Designing a minibinder against a hydrogenase maturation protease

The binder covers a surface made of helices and loops on a hydrogenase maturation protease from an Armatimonadota bacterium. The site mixes nonpolar and aromatic side chains with a few acidic ones, and the 68-residue binder lays two helices across it. Every structure and effect on binding described here is computed, and none is measured.

Target sequence: MNRYPEANMTCPILVIGYGNTLRQDDGFGWWVAERLIEEPVDGVEVIACHQLTPELADPLSRCRIAVFVDARDGEPVGKLDWETVAATPSANASFTHSVGPAELCYIAQAVYGSAPAQAYLLTVKSVHFEHKEKPSPEVEKAVERATAMIRRFALRVAGGESPVSLPLEGDRLLDHHDV

Starting binder: MSKLPKDELFFVIFLQQLVKFLEEEIKELKREGDFETLAAVSRLKRKTIRYLRENYPEEWEEFVRRNQ

Here is the predicted structure of the unmutated complex.
Amino acid sequence: MNRYPEANMTCPILVIGYGNTLRQDDGFGWWVAERLIEEPVDGVEVIACHQLTPELADPLSRCRIAVFVDARDGEPVGKLDWETVAATPSANASFTHSVGPAELCYIAQAVYGSAPAQAYLLTVKSVHFEHKEKPSPEVEKAVERATAMIRRFALRVAGGESPVSLPLEGDRLLDHHDV
Amino acid sequence: MSKLPKDELFFVIFLQQLVKFLEEEIKELKREGDFETLAAVSRLKRKTIRYLRENYPEEWEEFVRRNQ
Repeated sequence: MNRYPEANMTCPILVIGYGNTLRQDDGFGWWVAERLIEEPVDGVEVIACHQLTPELADPLSRCRIAVFVDARDGEPVGKLDWETVAATPSANASFTHSVGPAELCYIAQAVYGSAPAQAYLLTVKSVHFEHKEKPSPEVEKAVERATAMIRRFALRVAGGESPVSLPLEGDRLLDHHDV
Repeated sequence: MSKLPKDELFFVIFLQQLVKFLEEEIKELKREGDFETLAAVSRLKRKTIRYLRENYPEEWEEFVRRNQ
């Protein structure tokens, strides 16, 4: 059998957590992914990386649901937002050093012939992006909350709930557990 | 000059730029010896070229000519 583990199988949920752990709270997505790697969740495949790269379109083409996890500049520090990834025809995208979630889903569809049926972006807000390898206290707590949020989401999906029928905007998942 | 709709032309250019980026990445990955990533990147490049050749053959031939 010629495969990466599960390379030829569609996974229910692919979580991609990314960010620069050398820049304080910019490491949020990576740390969330690390938590999910350390304590695996059935039906969830996880990739932790420092930045999104175009070849990630391959595993994206083989998952049903994608969850991208990242940090954003802003306040209040530690606030989580869960939003849908729009298929954006990034008409102004000059390919440079990185791609975004929408571009990756576009590459998956156009080049690999398939994209996730649903894609989400879970972000934390912060203004703390100093040259430090430790998150701010607020974002450190947010890593735990985001990890728990993803676990609950995965359990509901495994229980047969349609991703379309779940709280897709941030109101139900984030409102119940957002701080 | 391409006769494609403006937004479709931008996507073709995006994919052409992706091919150029992947060519440079392949060189770097070979130097680093990261062969699993190299395999994934090479596969993406091959599929991207195939998509461009199959769906935008005139634009692909012009791109190749300009970048020889």

The target's helices supply Pro54, Glu55, Asp58, Glu103, Tyr106, Ile107, Ala110, Val111 and Tyr112. Its loops supply Pro89, Ser90, Ala91, Ala93 and Phe95. Each mutant carries one swap in the binder and is compared with the template, the best design so far.

1. Q: Would Q17K make the binder better? A: Probably not; predicted binding looks worse. Gln17, on the binder's first helix, only grazes the target's Phe95, whereas lysine lies against the ring. The extra contact does not account for the loss, though a positive charge may be unwelcome on this nonpolar patch.

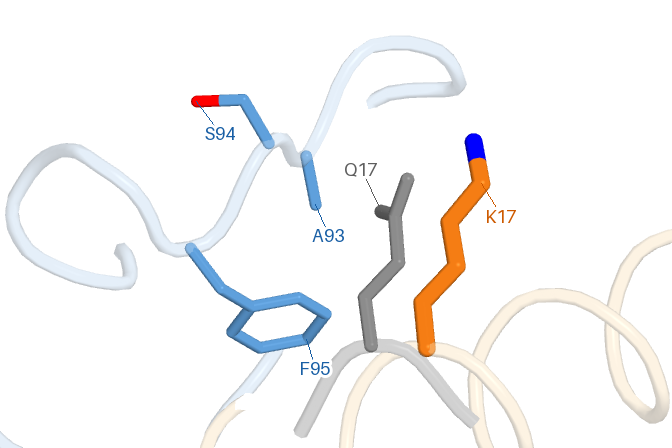
Q17K is shown near the target's Ala93, Ser94 and Phe95, with the old side chain gray, the new one orange and target residues blue. Here and below, any dashes link polar atoms that lie close in one sampled model; some don't hold up in repeat predictions, and the text doesn't count them.

2. Q: Does L44Y sacrifice binding strength? A: Yes, a great deal of predicted strength is lost. Leu44, on the second helix, nestles against the target's Pro54, Glu55 and Tyr112. With tyrosine there, the binder cannot be placed reliably, which suggests that the rigid ring is too large for the space.

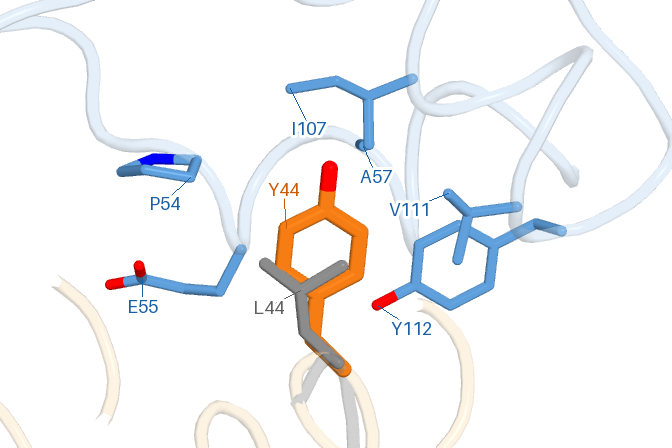
L44Y is overlaid on the template's pose near the target's Pro54, Glu55 and Tyr112.

3. Q: Is the L18M mutant a better binder than the template? A: No, they are predicted to be on par. Methionine keeps the contacts that Leu18 makes from the first helix to the target's Pro54, Phe95 and Ile107, and the binder's Phe14 gains one with the target's Ser94. A flexible nonpolar chain of similar size seems to serve equally well, and leucine stays.

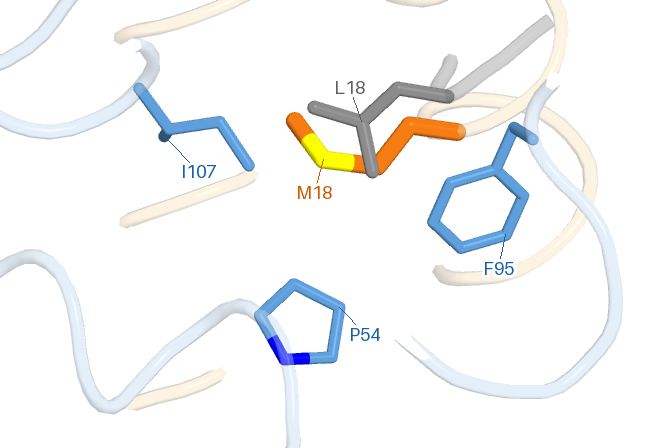
L18M is shown with the target's Pro54, Phe95 and Ile107.

4. Q: Does the F21L mutant bind less or more avidly than the template? A: About equally, by prediction. Phe21, on the first helix, rests on the target's Pro54 and Phe95, while leucine merely brushes the target's His97. The binder's Leu18 also loses Phe95, and its Glu25 approaches the target's like-charged Glu55. These changes cost surprisingly little, so the phenylalanine appears dispensable, but the swap is not kept.

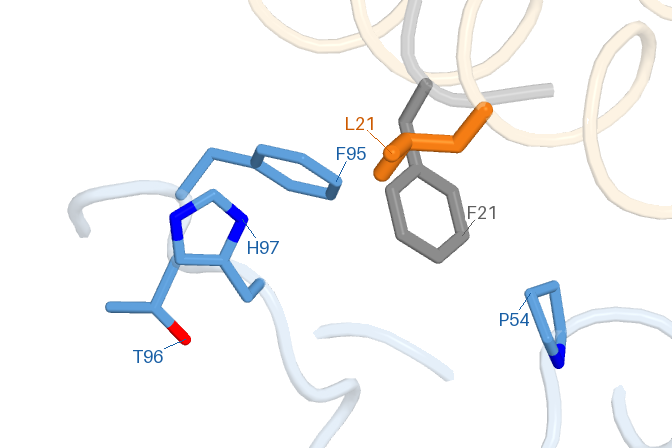
F21L is shown with the target's Pro54, Phe95 and His97.

5. Q: Would L44N make the binder better? A: Probably not; it looks far worse in the prediction. Asparagine still touches the target's Tyr112 and forms a hydrogen bond to its Asp58, but gives up leucine's contacts with Pro54 and Glu55. One hydrogen bond is apparently poor payment for a snug nonpolar fit.

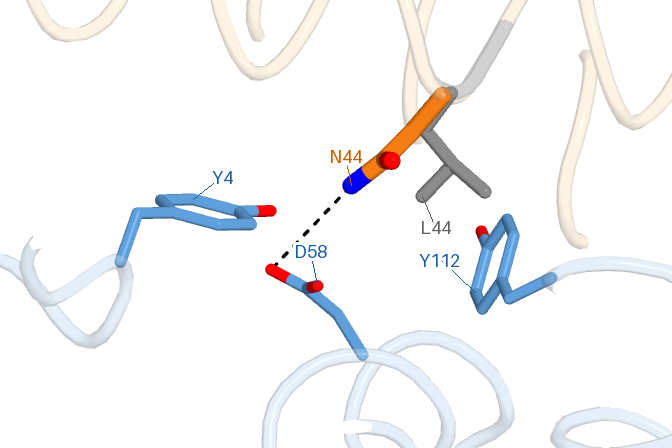
L44N is shown near the target's Tyr4, Asp58 and Tyr112, with the template overlaid on the mutant's pose.

6. Q: Does F21H sacrifice binding strength? A: No, predicted strength improves. Histidine keeps a ring against the target's Phe95 but lets go of Pro54, and the binder's Glu25 again nears the target's Glu55. These contacts do not explain the gain; perhaps a more polar ring suits this spot. The F21H mutant becomes the template.

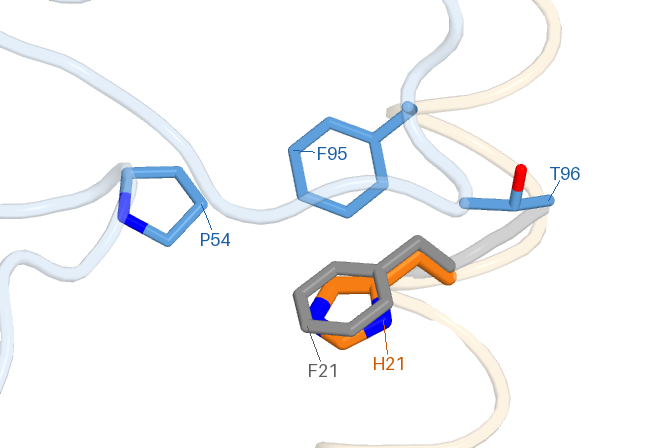
F21H is shown with the target's Pro54, Phe95 and Thr96.

7. Q: With His21 in place, is the Q17K mutant a better binder than the template? A: No, it is predicted to be poorer. Gln17 now lightly touches the target's Ser94 and Phe95, and lysine again settles onto Phe95. The same result in two backgrounds suggests that the cost lies with lysine itself, possibly its charge.

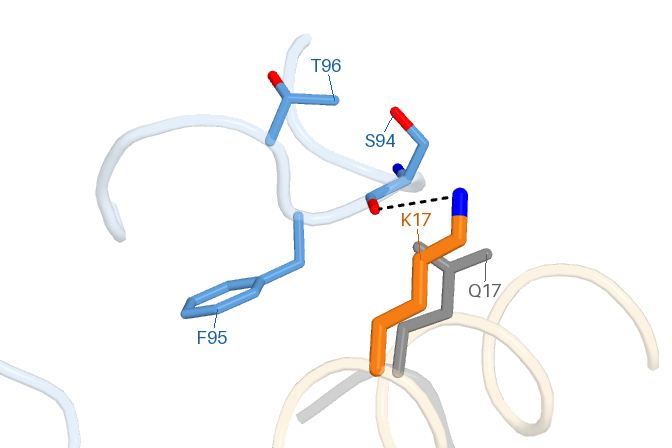
Q17K is shown with the target's Ser94, Phe95 and Thr96.

8. Q: Does the L18Y mutant bind less or more avidly than the template? A: Much less avidly, the prediction says. Leucine's fit among the target's Pro54, Phe95 and Ile107 gives way to a complex with no dependable arrangement. Since methionine is tolerated, tyrosine's bulk, stiffness or polar hydroxyl is the likely trouble.

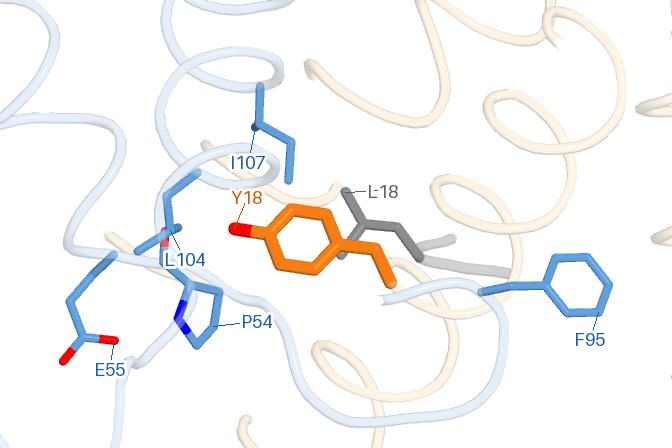
L18Y is shown with the target's Pro54, Phe95 and Ile107.

9. Q: Would F14I make the binder better? A: Probably not; modelled binding is far worse. From the first helix, Phe14 spans the target's Phe95, Glu103, Tyr106 and Ile107. Isoleucine reaches only Phe95. Being nonpolar is evidently not enough here, and the breadth of the ring seems to matter.

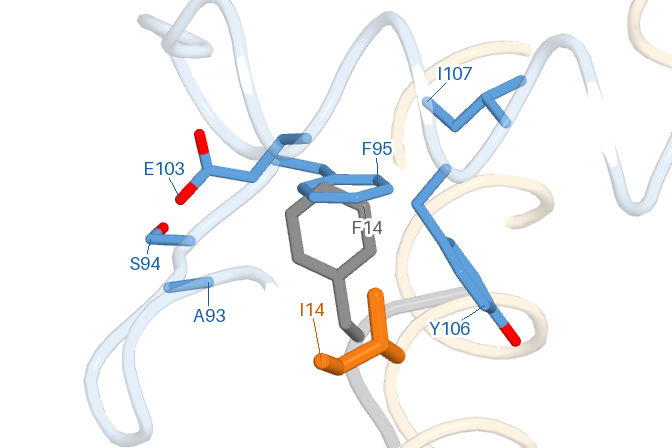
F14I is shown with the target's Phe95, Glu103, Tyr106 and Ile107.

10. Q: Does L15S sacrifice binding strength? A: Yes, predicted strength falls steeply. Leu15, on the first helix, leans on the target's Tyr106, and the serine mutant has no trustworthy docked position. Small, polar serine probably cannot cover the ring, and it may also weaken the binder's own fold.

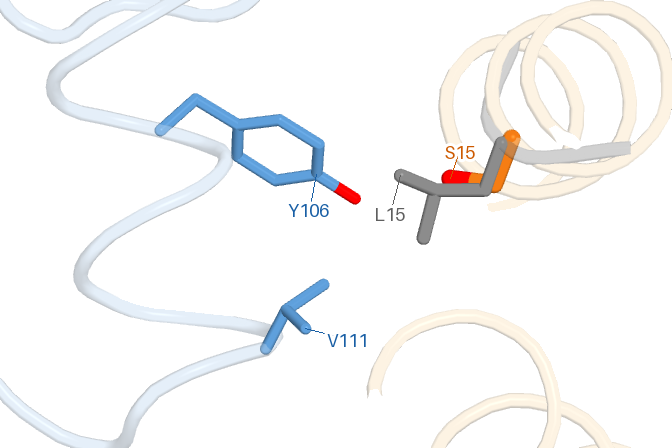
L15S is overlaid on the template's pose near the target's Tyr106 and Val111.

11. Q: Is the H21Y mutant a better binder than the template? A: No, they are computed to be on par. Tyrosine adds the target's Pro54 and His97 to histidine's contact with Phe95, and the binder's Glu25 no longer crowds the target's Glu55. However, the binder's Leu18 loses the target's Ile107, and its Thr48 loses Val111. The gains and losses may cancel, and histidine stays.

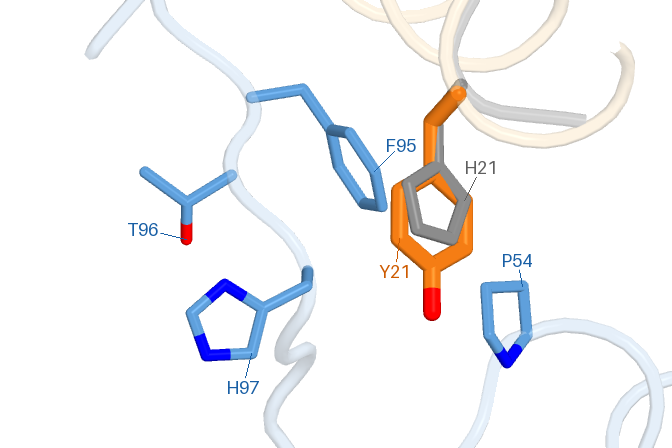
H21Y is shown with the target's Pro54, Phe95 and His97.

12. Q: Does the E36Q mutant bind less or more avidly than the template? A: It is expected to bind about equally. Glu36, on the second helix, touches the target's Tyr4, while neutral glutamine makes no lasting contact. Neither the charge nor the contact seems to count for much, and the template is unchanged.

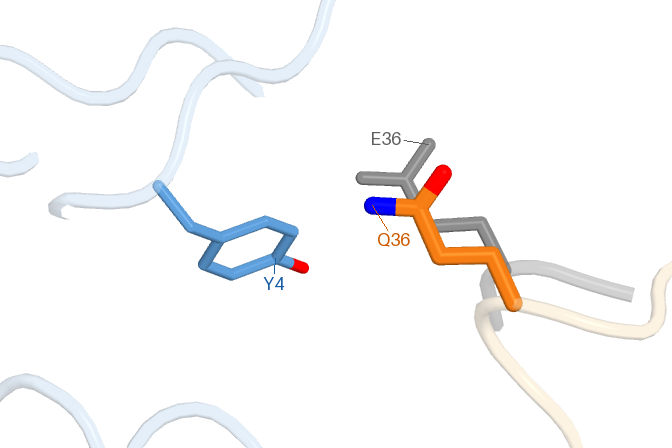
E36Q is shown with the target's Tyr4.

13. Q: Would H21I make the binder better? A: Probably not; predicted binding looks worse. Both side chains lie against the target's Phe95, so the contacts do not tell them apart. Histidine and tyrosine do best among the five residues seen here, hinting that a ring with a polar group is preferred to pure hydrocarbon.

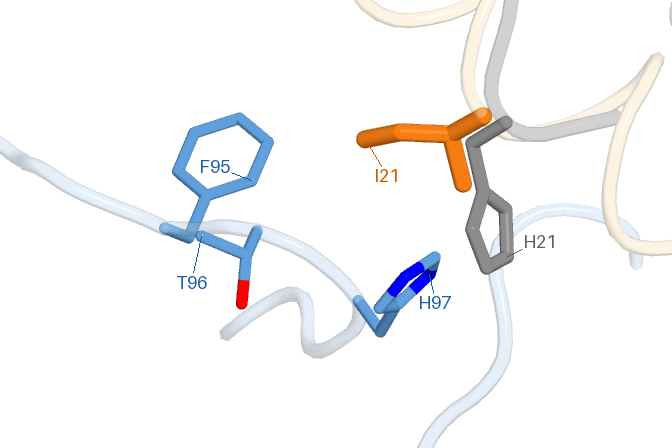
H21I is shown with the target's Phe95, Thr96 and His97.

14. Q: Does L18W sacrifice binding strength? A: Yes, the predicted loss is large. With tryptophan replacing the leucine that meets the target's Pro54, Phe95 and Ile107, no credible complex emerges. Together with the tyrosine result, this points to a space that accepts medium nonpolar chains but not big rings.

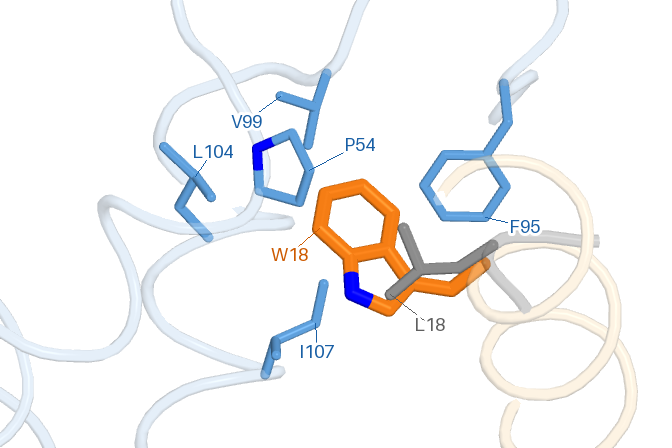
L18W is shown with the target's Pro54, Phe95, Leu104 and Ile107.

15. Q: Is the A40S mutant a better binder than the template? A: No, it is predicted to be far poorer. Ala40, on the second helix, sits against the target's Tyr4 and Glu55, while serine keeps only a faint touch on Glu55. The binder's Glu25 moves away from that like charge, yet this does not rescue the mutant. A hydroxyl may be hard to accommodate where the surfaces meet so closely.

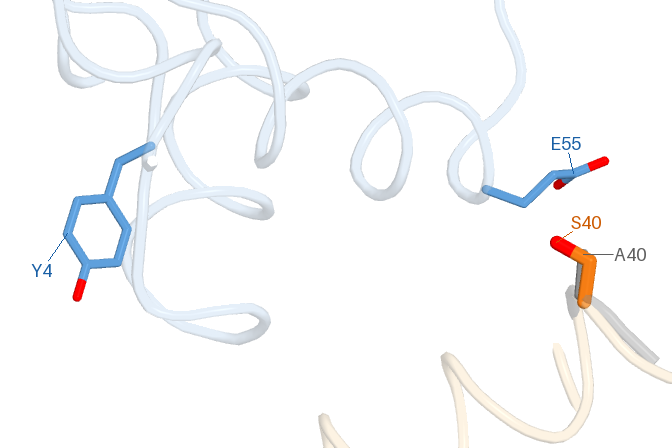
A40S is shown with the target's Tyr4 and Glu55.

16. Q: Does the L44R mutant bind less or more avidly than the template? A: Far less avidly, as modelled. Arginine could in principle pair with the target's Glu55, but leucine's fit against Pro54, Glu55 and Tyr112 is replaced by an uncertain placement of the whole binder. Aromatic, polar and charged replacements all fare badly, so this spot probably wants a compact nonpolar side chain.

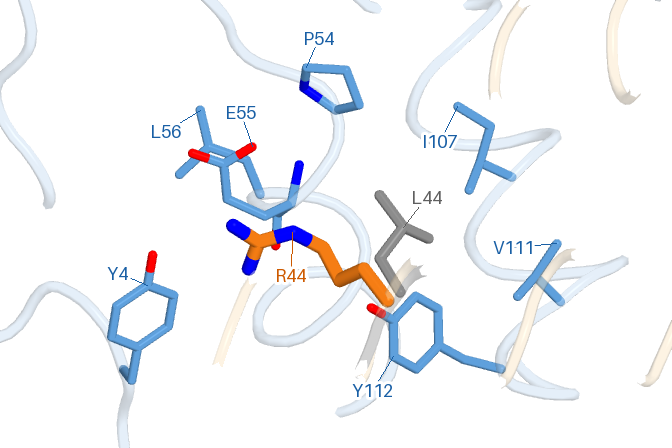
L44R is overlaid on the template's pose near the target's Pro54, Glu55 and Tyr112.

17. Q: Would K47F make the binder better? A: Probably not; the predicted result is far worse. Lys47, on the second helix, lies along the target's Tyr112, and with phenylalanine the binder finds no convincing seat. Lysine's flexible chain may cover the ring while leaving its charge in water, something a rigid phenyl group cannot imitate.

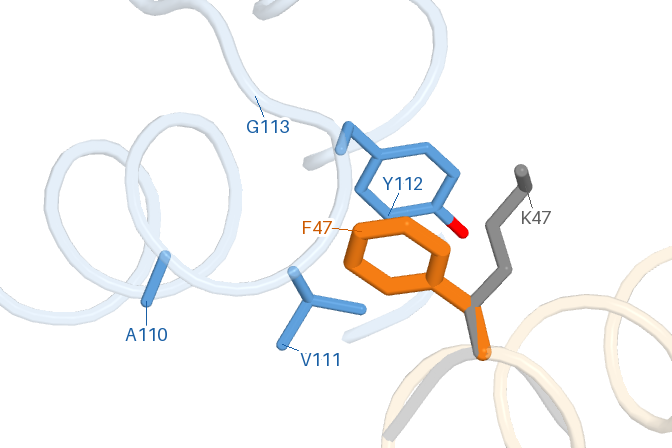
K47F is overlaid on the template's pose near the target's Ala110, Val111 and Tyr112.

18. Q: Does F11A sacrifice binding strength? A: No, predicted strength improves. Phe11, on the first helix, presses on the target's Pro89 and Tyr106, whereas alanine only skims them. Removing the ring may relieve crowding: in this mutant the binder's Phe14 also reaches the target's Pro89, Ser90 and Ala93. The swap is kept.

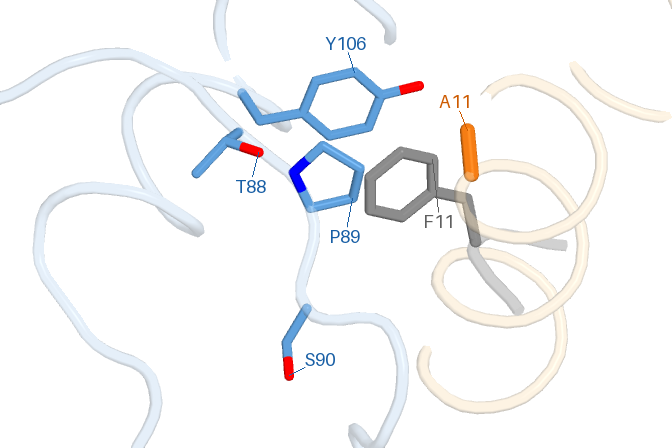
F11A is shown with the target's Pro89, Ser90 and Tyr106.

The best design carries F21H and F11A. It is predicted to bind far better than the starting binder, and its interface is modelled with confidence.

Final binder: MSKLPKDELFAVIFLQQLVKHLEEEIKELKREGDFETLAAVSRLKRKTIRYLRENYPEEWEEFVRRNQ

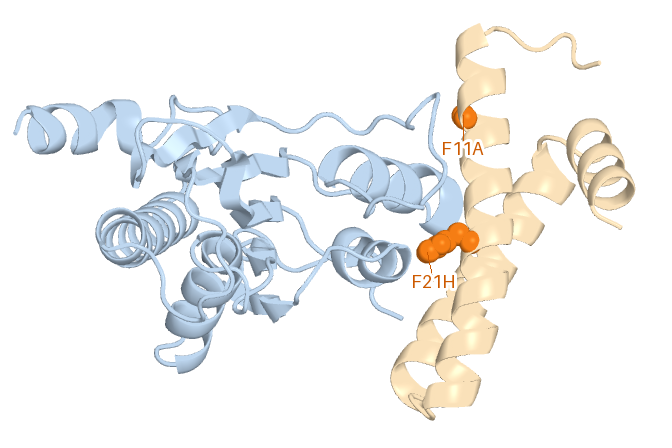
The whole final complex is shown with the target pale blue, the binder pale orange and the side chains changed from the start as orange spheres.

What does this target want from a binder? The predictions favor nonpolar side chains sized to each space. On the binder's first helix, that means a broad ring at Phe14 across the target's Phe95, Glu103, Tyr106 and Ile107, leucine at position 15 against Tyr106, and leucine or methionine at 18 among Pro54, Phe95 and Ile107. Small alanine is preferred at 11, and histidine or tyrosine at 21 beside the target's Phe95.

On the second helix, they favor Ala40 against the target's Glu55, Leu44 against Pro54, Glu55 and Tyr112, and flexible Lys47 along Tyr112. Position 36 accepts glutamate or glutamine. The binder's Phe10, Val41, Thr48 and Tyr51 also touch the target, but their preferences are untested.

The predictions argue against large rings at binder positions 18, 44 and 47, serine at 15 or 40, polar or charged side chains at 44, isoleucine at 14 or 21, and lysine at 17.